Biochemist: The target is an Lrp/AsnC family transcriptional regulator from Loktanella salsilacus. Its site sets an exposed strand edge beside a helix bearing both greasy and polar side chains. How does a binder satisfy the backbone's hydrogen bonds while covering that mixed surface?

Target: MTQPSPTNLDHIDVAILRVLQRDASLSQREVADRVGLSQNACWRRMTRLKEAGVIECQTVRLNLKAIGLDLTVFVMVRTRDHSHAWLDHFRKTVLGIENVIDFYRIAGDYDYMLKIAARDMNHFDLIYQRLTKGAALETVTSYIAMEAIADRRDLPA

Starting minibinder: GEQVIKMQGDLELARDVLRFAVRQAKRLREPQIFEIRFRDGTRLTVVITPDERGKVSYTQEGPSEDPRVRDVLEALREVIEELN

Backbone model:
């Protein structure tokens, strides 16, 4: 296709997705009622969205503060070694650290961005040591998140 | 490599971040750069430098007469005293 077609998601699909992103515990009947569909019509659309992979999975969203993860740090990394073997090892190391909740390779002055959720600076220290152990990192710049103004918002479908 | 930590004004958090930076300098035997900004754009930059025995000293760039800068530098001196 040379241009995306609206046939993938119409306005009713978007309405369903918005309702589900706010509260996936709603019954099919409740979802149908909120979007103005019969239960059967809503079921067919939700099934298609799941089968198409638009709805990736159902999970729960945790309150970071409530589980004691009060500190967020954005860690920007510039690597010195760019060999395939070294980069593969680095990526595997980072992926083994559960407190790294986002991990991106980025363009610009840094090569990677990590979002790290920690209890406090002492906990971050332990995570940082795992991140930097044996790594040939040229620059590591840590940006302390001072305030989470908006985090993990619903996606615009 | 170069290791930098950046935050904005919050004296109690700054103390914890400075403790982290001093520990990293001592552990790694590498300088650590700490930067803190205040709401009006005032900036303090500190380079925490370890000697061969792992004791740290620091240099700073910023308005030394600013009370907020003085508070952060006092916190740093207390942390260094604690950990050296």
């Amino acid at each position: 296709m040379t241009q995306p077609s609206p046939t993938n998601l119409d306005h009713i699909d978007v309405a369903i997705l918005r309702v589900l992103q706010r509260d996936a515990s709603l019954s099919q009947r409740e979802v149908a009622d909120r979007v103005g569909l019969s239960q059967n019509a809503c079921w067919r659309r939700m099934t298609r969205l799941k089968e198409a992979g638009v709805i990736e999975c159902q999970t729960v969203r945790l309150n970071l503060k409530a589980i004691g993860l009060d500190l967020t740090v954005f860690v920007m990394v510039r690597t010195r070694d760019h060999s395939h073997a070294w980069l593969d090892h680095f990526r595997k190391t980072v992926l083994g650290i559960e407190n790294v909740i986002d991990f991106y390779r980025i363009a610009g002055d840094y090569d990677y961005m990590l979002k790290i959720a920690a209890r406090d600076m002492n906990h971050f220290d332990l995570i940082y040591q795992r991140l930097t152990k044996g790594a040939a990192l040229e620059t590591v710049t840590s940006y302390i998140a001072m305030e989470a103004i908006a985090d993990r918002r619903d996606l615009p479908a | 490599g170069e290791q930098v930590i950046k935050m904005q004004g919050d004296l109690e958090l700054a103390r914890d971040v400075l403790r982290f930076a001093v520990r990293q300098a001592k552990r790694l035997r590498e300088p650590q750069i700490f930067e803190i900004r205040f709401r009006d754009g005032t900036r303090l930059t500190v380079v925490i430098t370890p000697d061969e025995r792992g004791k740290v000293s620091y240099t700073q760039e910023g308005p030394s007469e600013d009370p907020r800068v003085r508070d952060v530098l006092e916190a740093l001196r207390e942390v260094i005293e604690e950990l050296n």

Structural biologist: The binder's first strand pairs with target residues E138 to I144, while its first helix lies across target M121 to Q129. All structures and binding changes here come from computer prediction, with nothing measured at the bench.

Biochemist: Take the binder mutation F20Y. That helix phenylalanine rests against target M121, F124, D125 and Y128.

Structural biologist: The design ranks worse than the start, which remains the working design. Y20 no longer packs against Y128, binder Q24 loses its hydrogen bond to D125, and binder E2 slips off T139. The added hydroxyl probably fits poorly in this largely nonpolar patch.

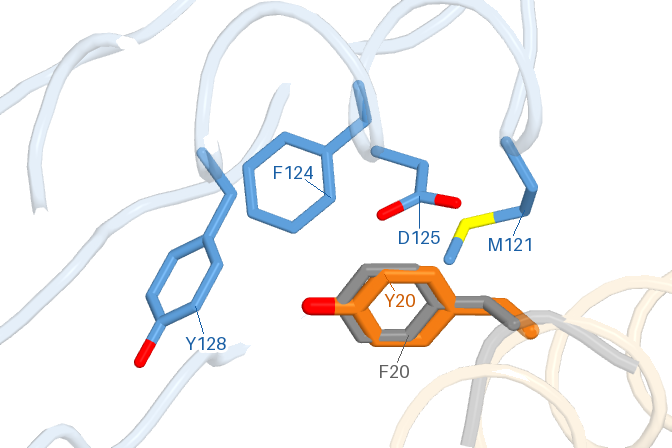
Binder F20Y beside target M121, F124, D125 and Y128, with the old side chain gray, the new one orange and the target blue. Only one of the repeated predictions is pictured each time, with dashes for its possible hydrogen bonds; some don't hold up in repeat predictions, and the text doesn't count them.

Biochemist: What about E2R? The binder's glutamate pairs through its backbone with target E138 and V140, and leans on T139.

Structural biologist: Predicted binding is improved, and R2 enters the working design. The contacts stay the same, so they don't explain the gain. Replacing a negative charge near E138 may relieve repulsion, though no salt bridge appears.

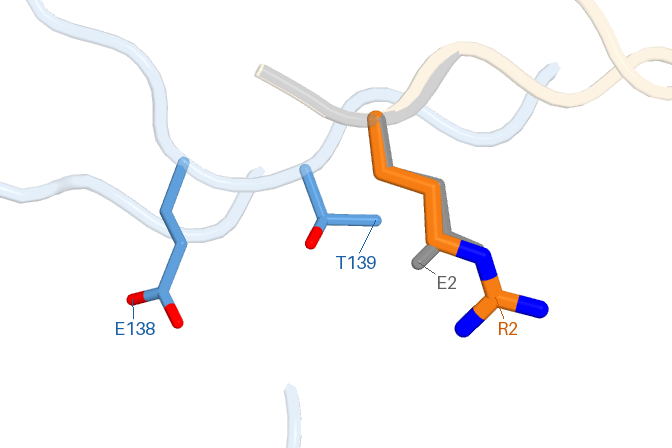
Binder E2R near target E138 and T139.

Biochemist: Suppose R2V, D16E and R23D come together. R2 holds that same stretch of strand, while on the binder helix D16 touches target M121 and R23 hydrogen-bonds to N122.

Structural biologist: That design underperforms badly in silico and is dropped. V2 only grazes the target strand, D23 has no stable partner, and E16 still meets M121. Binder I5 also loses S142, and Q24 its bond to D125. Weaker strand pairing and a new acid near D125 could both contribute.

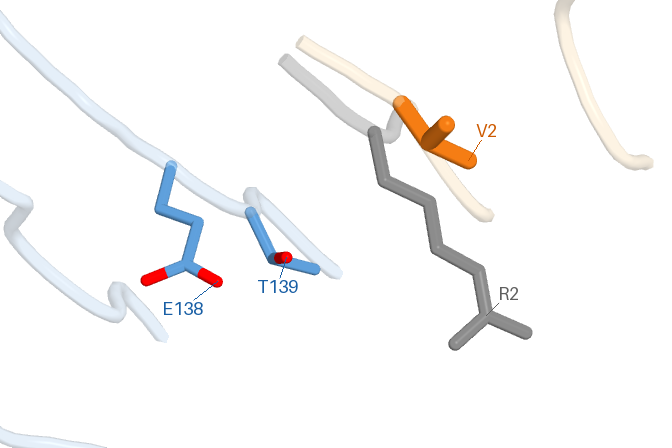
Binder R2V with target E138 and T139.

Biochemist: And V4S, L13Y and R23T? Binder V4 pairs with target V140 and S142 and packs against T141. L13, on the helix, just brushes M121, I144 and M146, and R23 bonds to N122.

Structural biologist: It ranks worse, so the working design stands. S4 keeps the pairing and hydrogen-bonds to T141, Y13 settles against M121 and I144, and binder R27 gains a bond to T132. T23, however, gives up N122 and scarcely reaches D125. That loss might outweigh the gains, but the mutations can't be separated here.

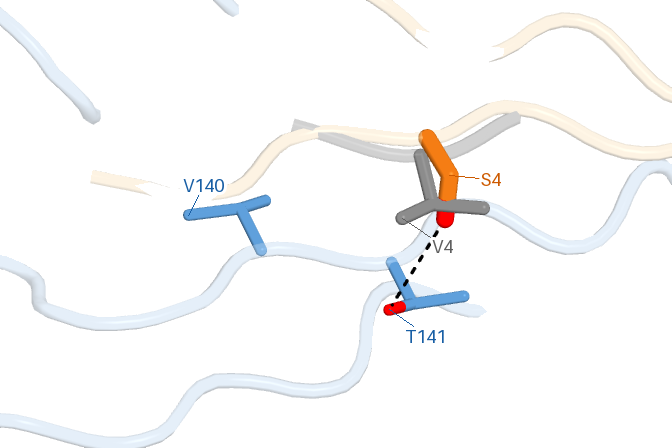
Binder V4S alongside target V140 and T141.

Biochemist: How does Q8E fare? This glutamine on the binder strand lies against target M146.

Structural biologist: It outperforms the working design in silico, so E8 is kept alongside R2. The glutamate lies against M146 just as the glutamine does, and the contacts offer no reason for the improvement.

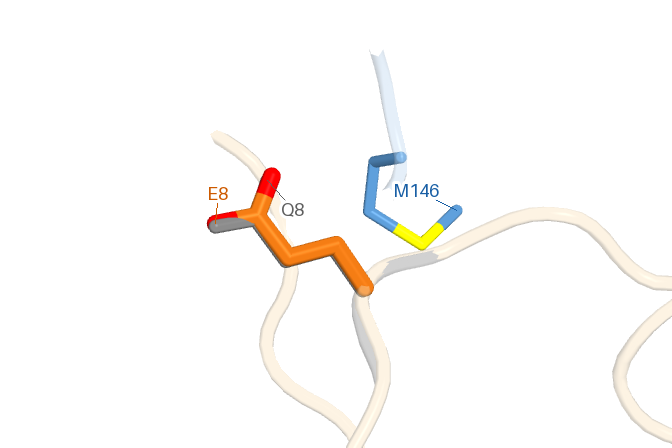
Binder Q8E next to target M146.

Biochemist: What if V4S comes alone, replacing the valine that pairs with target V140 and S142 and touches T141?

Structural biologist: Predicted binding is essentially unchanged, and V4 stays. Serine preserves the backbone pairing and trades packing on T141 for a hydrogen bond, apparently an even exchange. This suggests the earlier setback with V4S owes more to L13Y or R23T.

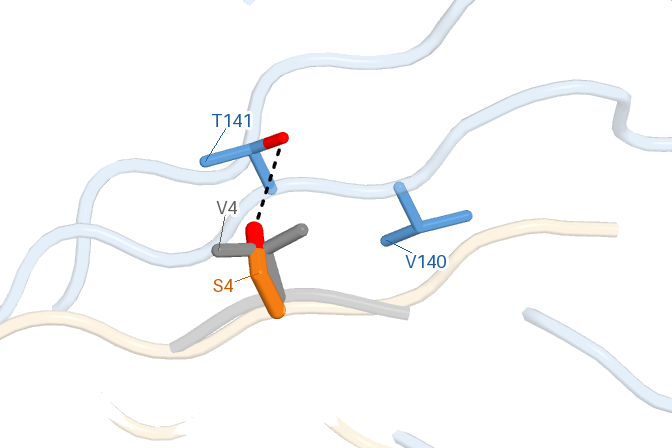
Binder V4S with target V140 and T141.

Biochemist: R39P changes a binder loop arginine that has no lasting contact with the target.

Structural biologist: The design ranks about the same and isn't adopted. Proline doesn't engage the target either, and the loop seems to tolerate its rigid ring.

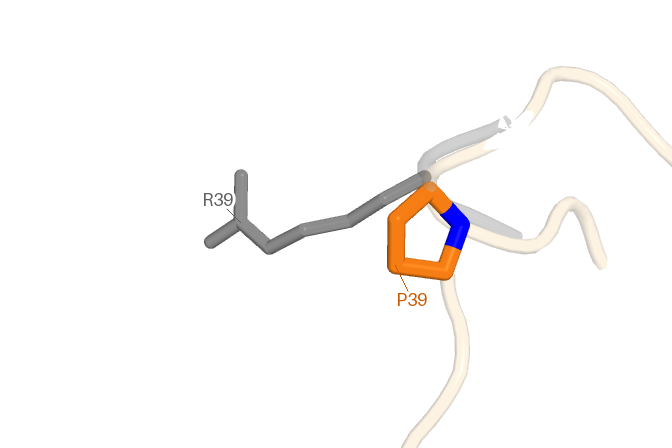
Binder R39P, with no target residue close enough to be drawn.

Biochemist: Consider K6L, D16I and Q24H. Binder K6 pairs with target S142 and I144 and lies across T141 and Y143. D16 touches M121, and Q24 hydrogen-bonds to D125 while resting on Y128.

Structural biologist: Together they are predicted to destabilize the complex greatly, and none is kept. L6 and I16 retain their predecessors' contacts, and binder L13 picks up M146. H24 stays on Y128 but loses the D125 bond. That is one plausible cause, although removing the charges at 6 and 16 could matter too.

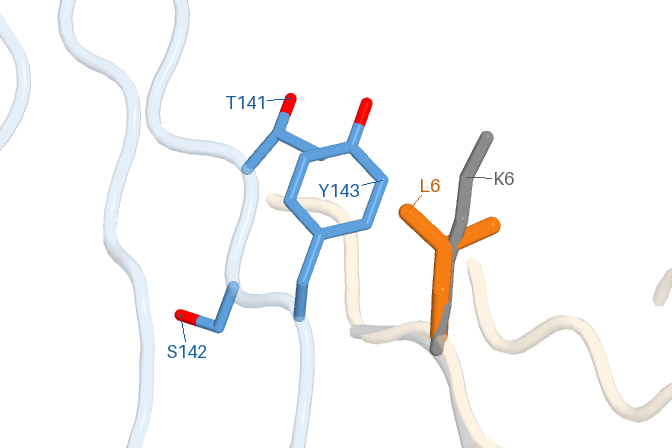
Binder K6L beside target T141, S142 and Y143.

Biochemist: What happens with R2K, D16Y and R27M? R2 contacts target E138, T139 and V140, D16 meets M121, and binder helix residue R27 forms a salt bridge with D125 and touches Q129.

Structural biologist: Predicted binding is reduced, so the working design holds. K2 and Y16 keep the old contacts, but M27 retains only Q129. Binder R23 leaves N122 to form a salt bridge with D125, and V17 loses I144. The rearranged helix contacts may be the cost, though no single mutation can be blamed.

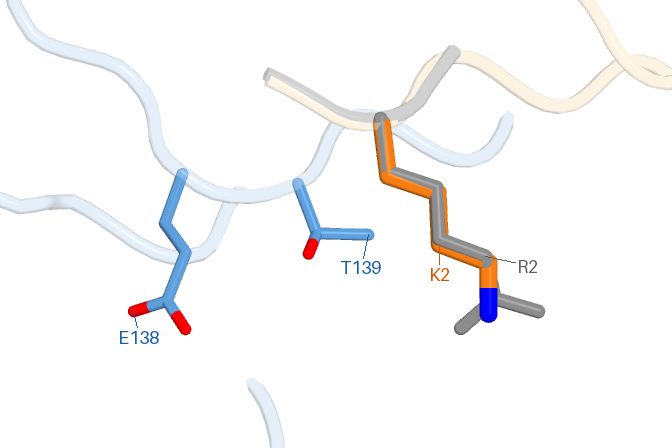
Binder R2K near target E138 and T139.

Biochemist: D10F replaces a binder loop aspartate that makes no consistent contact with the target.

Structural biologist: It ranks far worse and is discarded. The prediction gives no reliable bound arrangement, so there are no new contacts to interpret. Aspartate often stabilizes turns and helix starts, and D10 may help position the binder's strand relative to its helix.

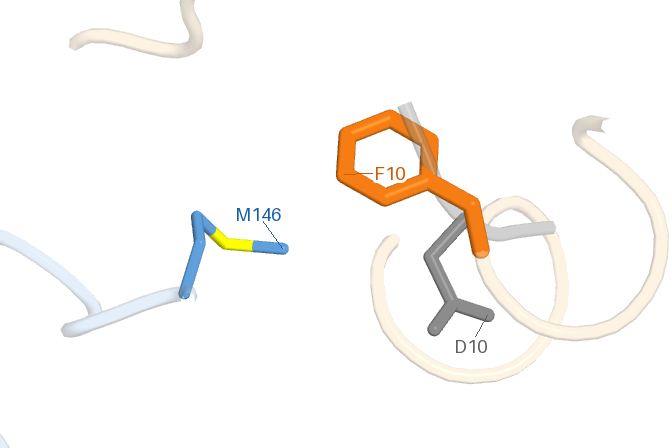
Binder D10F, with target M146 drawn.

Biochemist: And F20L, at the phenylalanine that sits against target M121, F124, D125 and Y128?

Structural biologist: Predicted binding is sharply reduced, and F20 stays. Leucine meets M121, F124 and D125 but misses Y128. Binder V17 also loses I144, and Q24 its bond to D125. Being hydrophobic seems insufficient, since like tyrosine it fails to reproduce phenylalanine's fit.

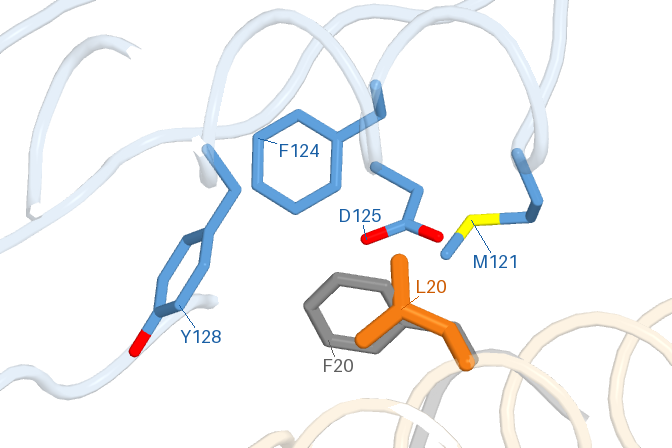
Binder F20L among target M121, F124, D125 and Y128.

Biochemist: What does K6T do? The lysine pairs with target S142 and I144 and stretches over T141 and Y143.

Structural biologist: It underperforms by a wide margin in silico, so K6 remains. Threonine keeps the backbone bonds but packs against neither T141 nor Y143, so reach probably matters. The earlier leucine keeps that packing in a design that also ranks far worse, which leaves open a role for lysine's charge.

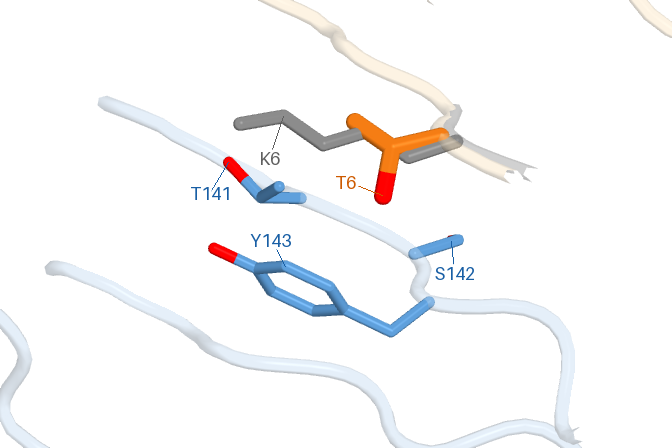
Binder K6T facing target T141, S142 and Y143.

Biochemist: Take R2I, L13Q and R23N. R2 lies along target E138 to V140, L13 skims M121, I144 and M146, and R23 bonds to N122.

Structural biologist: The combination is predicted to destabilize the complex and is set aside. I2 keeps the strand contacts, Q13 makes only glancing contact with L71, I144 and M146, and N23 finds no steady partner. Losing the N122 bond again accompanies a setback, but other mutations always come with it.

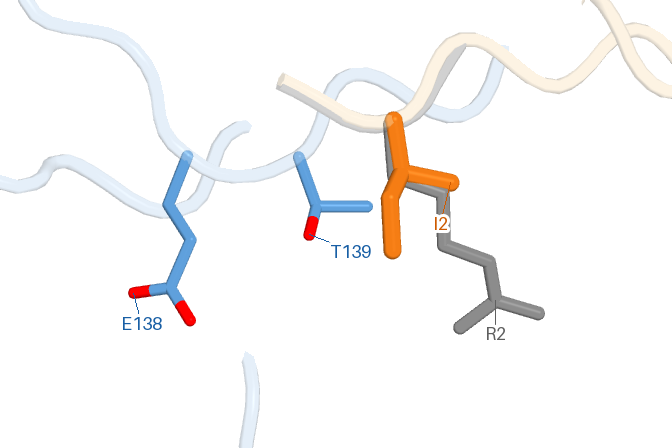
Binder R2I with target E138 and T139.

Biochemist: How about G1S, Q3H and V4S? Binder G1 hardly touches target R80, L137 and E138. Q3 hydrogen-bonds to Y128, and V4 pairs with V140 and S142 and rests on T141.

Structural biologist: This ranks better and becomes the working design. S1 hydrogen-bonds to the backbone of L137. H3 keeps the bond to Y128 and adds packing against Y128 and V140, while S4 bonds to T141. Since V4S alone is neutral, the gain probably involves the serine anchor at 1, the histidine ring, or both.

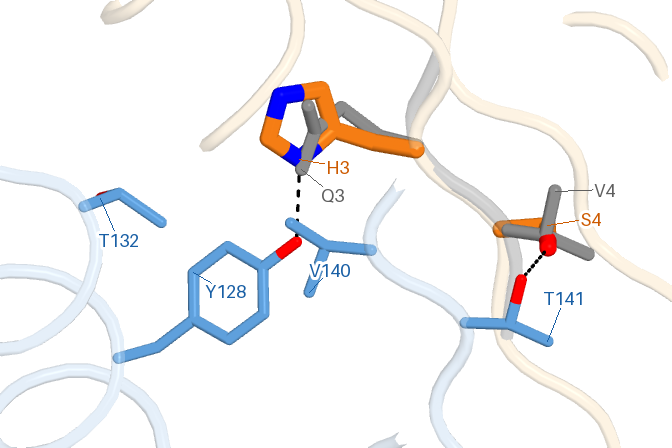
Binder V4S and Q3H with target Y128, T132, V140 and T141.

Biochemist: F20R puts a positive charge in place of the ring contacting target M121, F124, D125 and Y128.

Structural biologist: The design ranks much worse and isn't kept. R20 forms a salt bridge with D125 and still touches M121 and F124, and binder M7 and L13 gain contact with M146. But R20 misses Y128, and binder H3 loses V140. The salt bridge apparently can't replace the ring's fit, and every substitution tried here forfeits Y128.

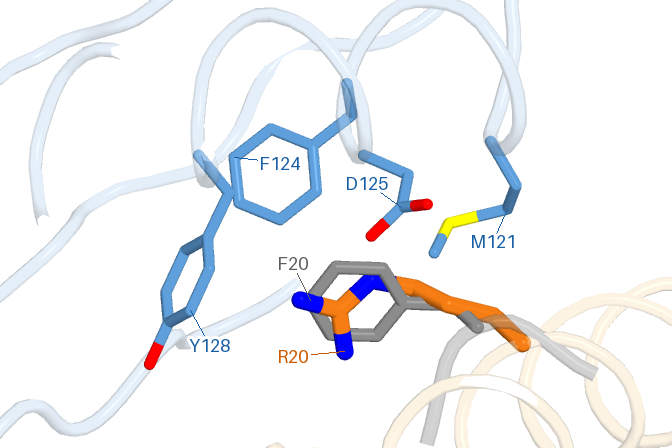
Binder F20R amid target M121, F124, D125 and Y128.

Biochemist: Which design comes out best overall?

Structural biologist: The one carrying G1S, E2R, Q3H, V4S and Q8E. It ranks far better than the start, and its interface is predicted with confidence.

Final minibinder: SRHSIKMEGDLELARDVLRFAVRQAKRLREPQIFEIRFRDGTRLTVVITPDERGKVSYTQEGPSEDPRVRDVLEALREVIEELN

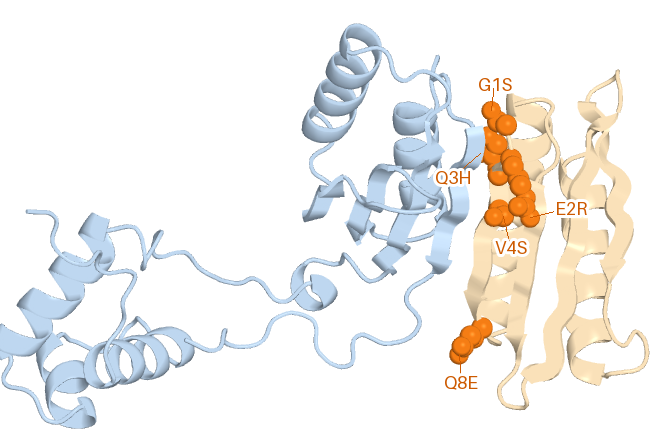
The whole final complex, with the target pale blue, the binder pale orange and the side chains that differ from the start as orange spheres.

Biochemist: So what does this target want from a binder?

Structural biologist: The predictions favor a strand paired with target E138, V140, S142 and I144 through binder positions 2, 4 and 6. They prefer arginine to glutamate at 2, accept valine or serine at 4, and favor lysine at 6, reaching across T141 and Y143. Glutamate is preferred to glutamine at 8, and serine at 1 with histidine at 3 is favored as part of a combination.

On the binder helix, they favor phenylalanine at 20, spanning target M121, F124, D125 and Y128, with D16 and V17 against M121. Around it, long polar side chains seem suitable, though none is tested alone: R23 for N122, Q24 for D125, and R27, which in the best design meets Q129 and T132. The changes to avoid, by these predictions, are tyrosine, leucine or arginine at 20, threonine at 6, and phenylalanine in place of D10, even though that aspartate has no steady hold on the target.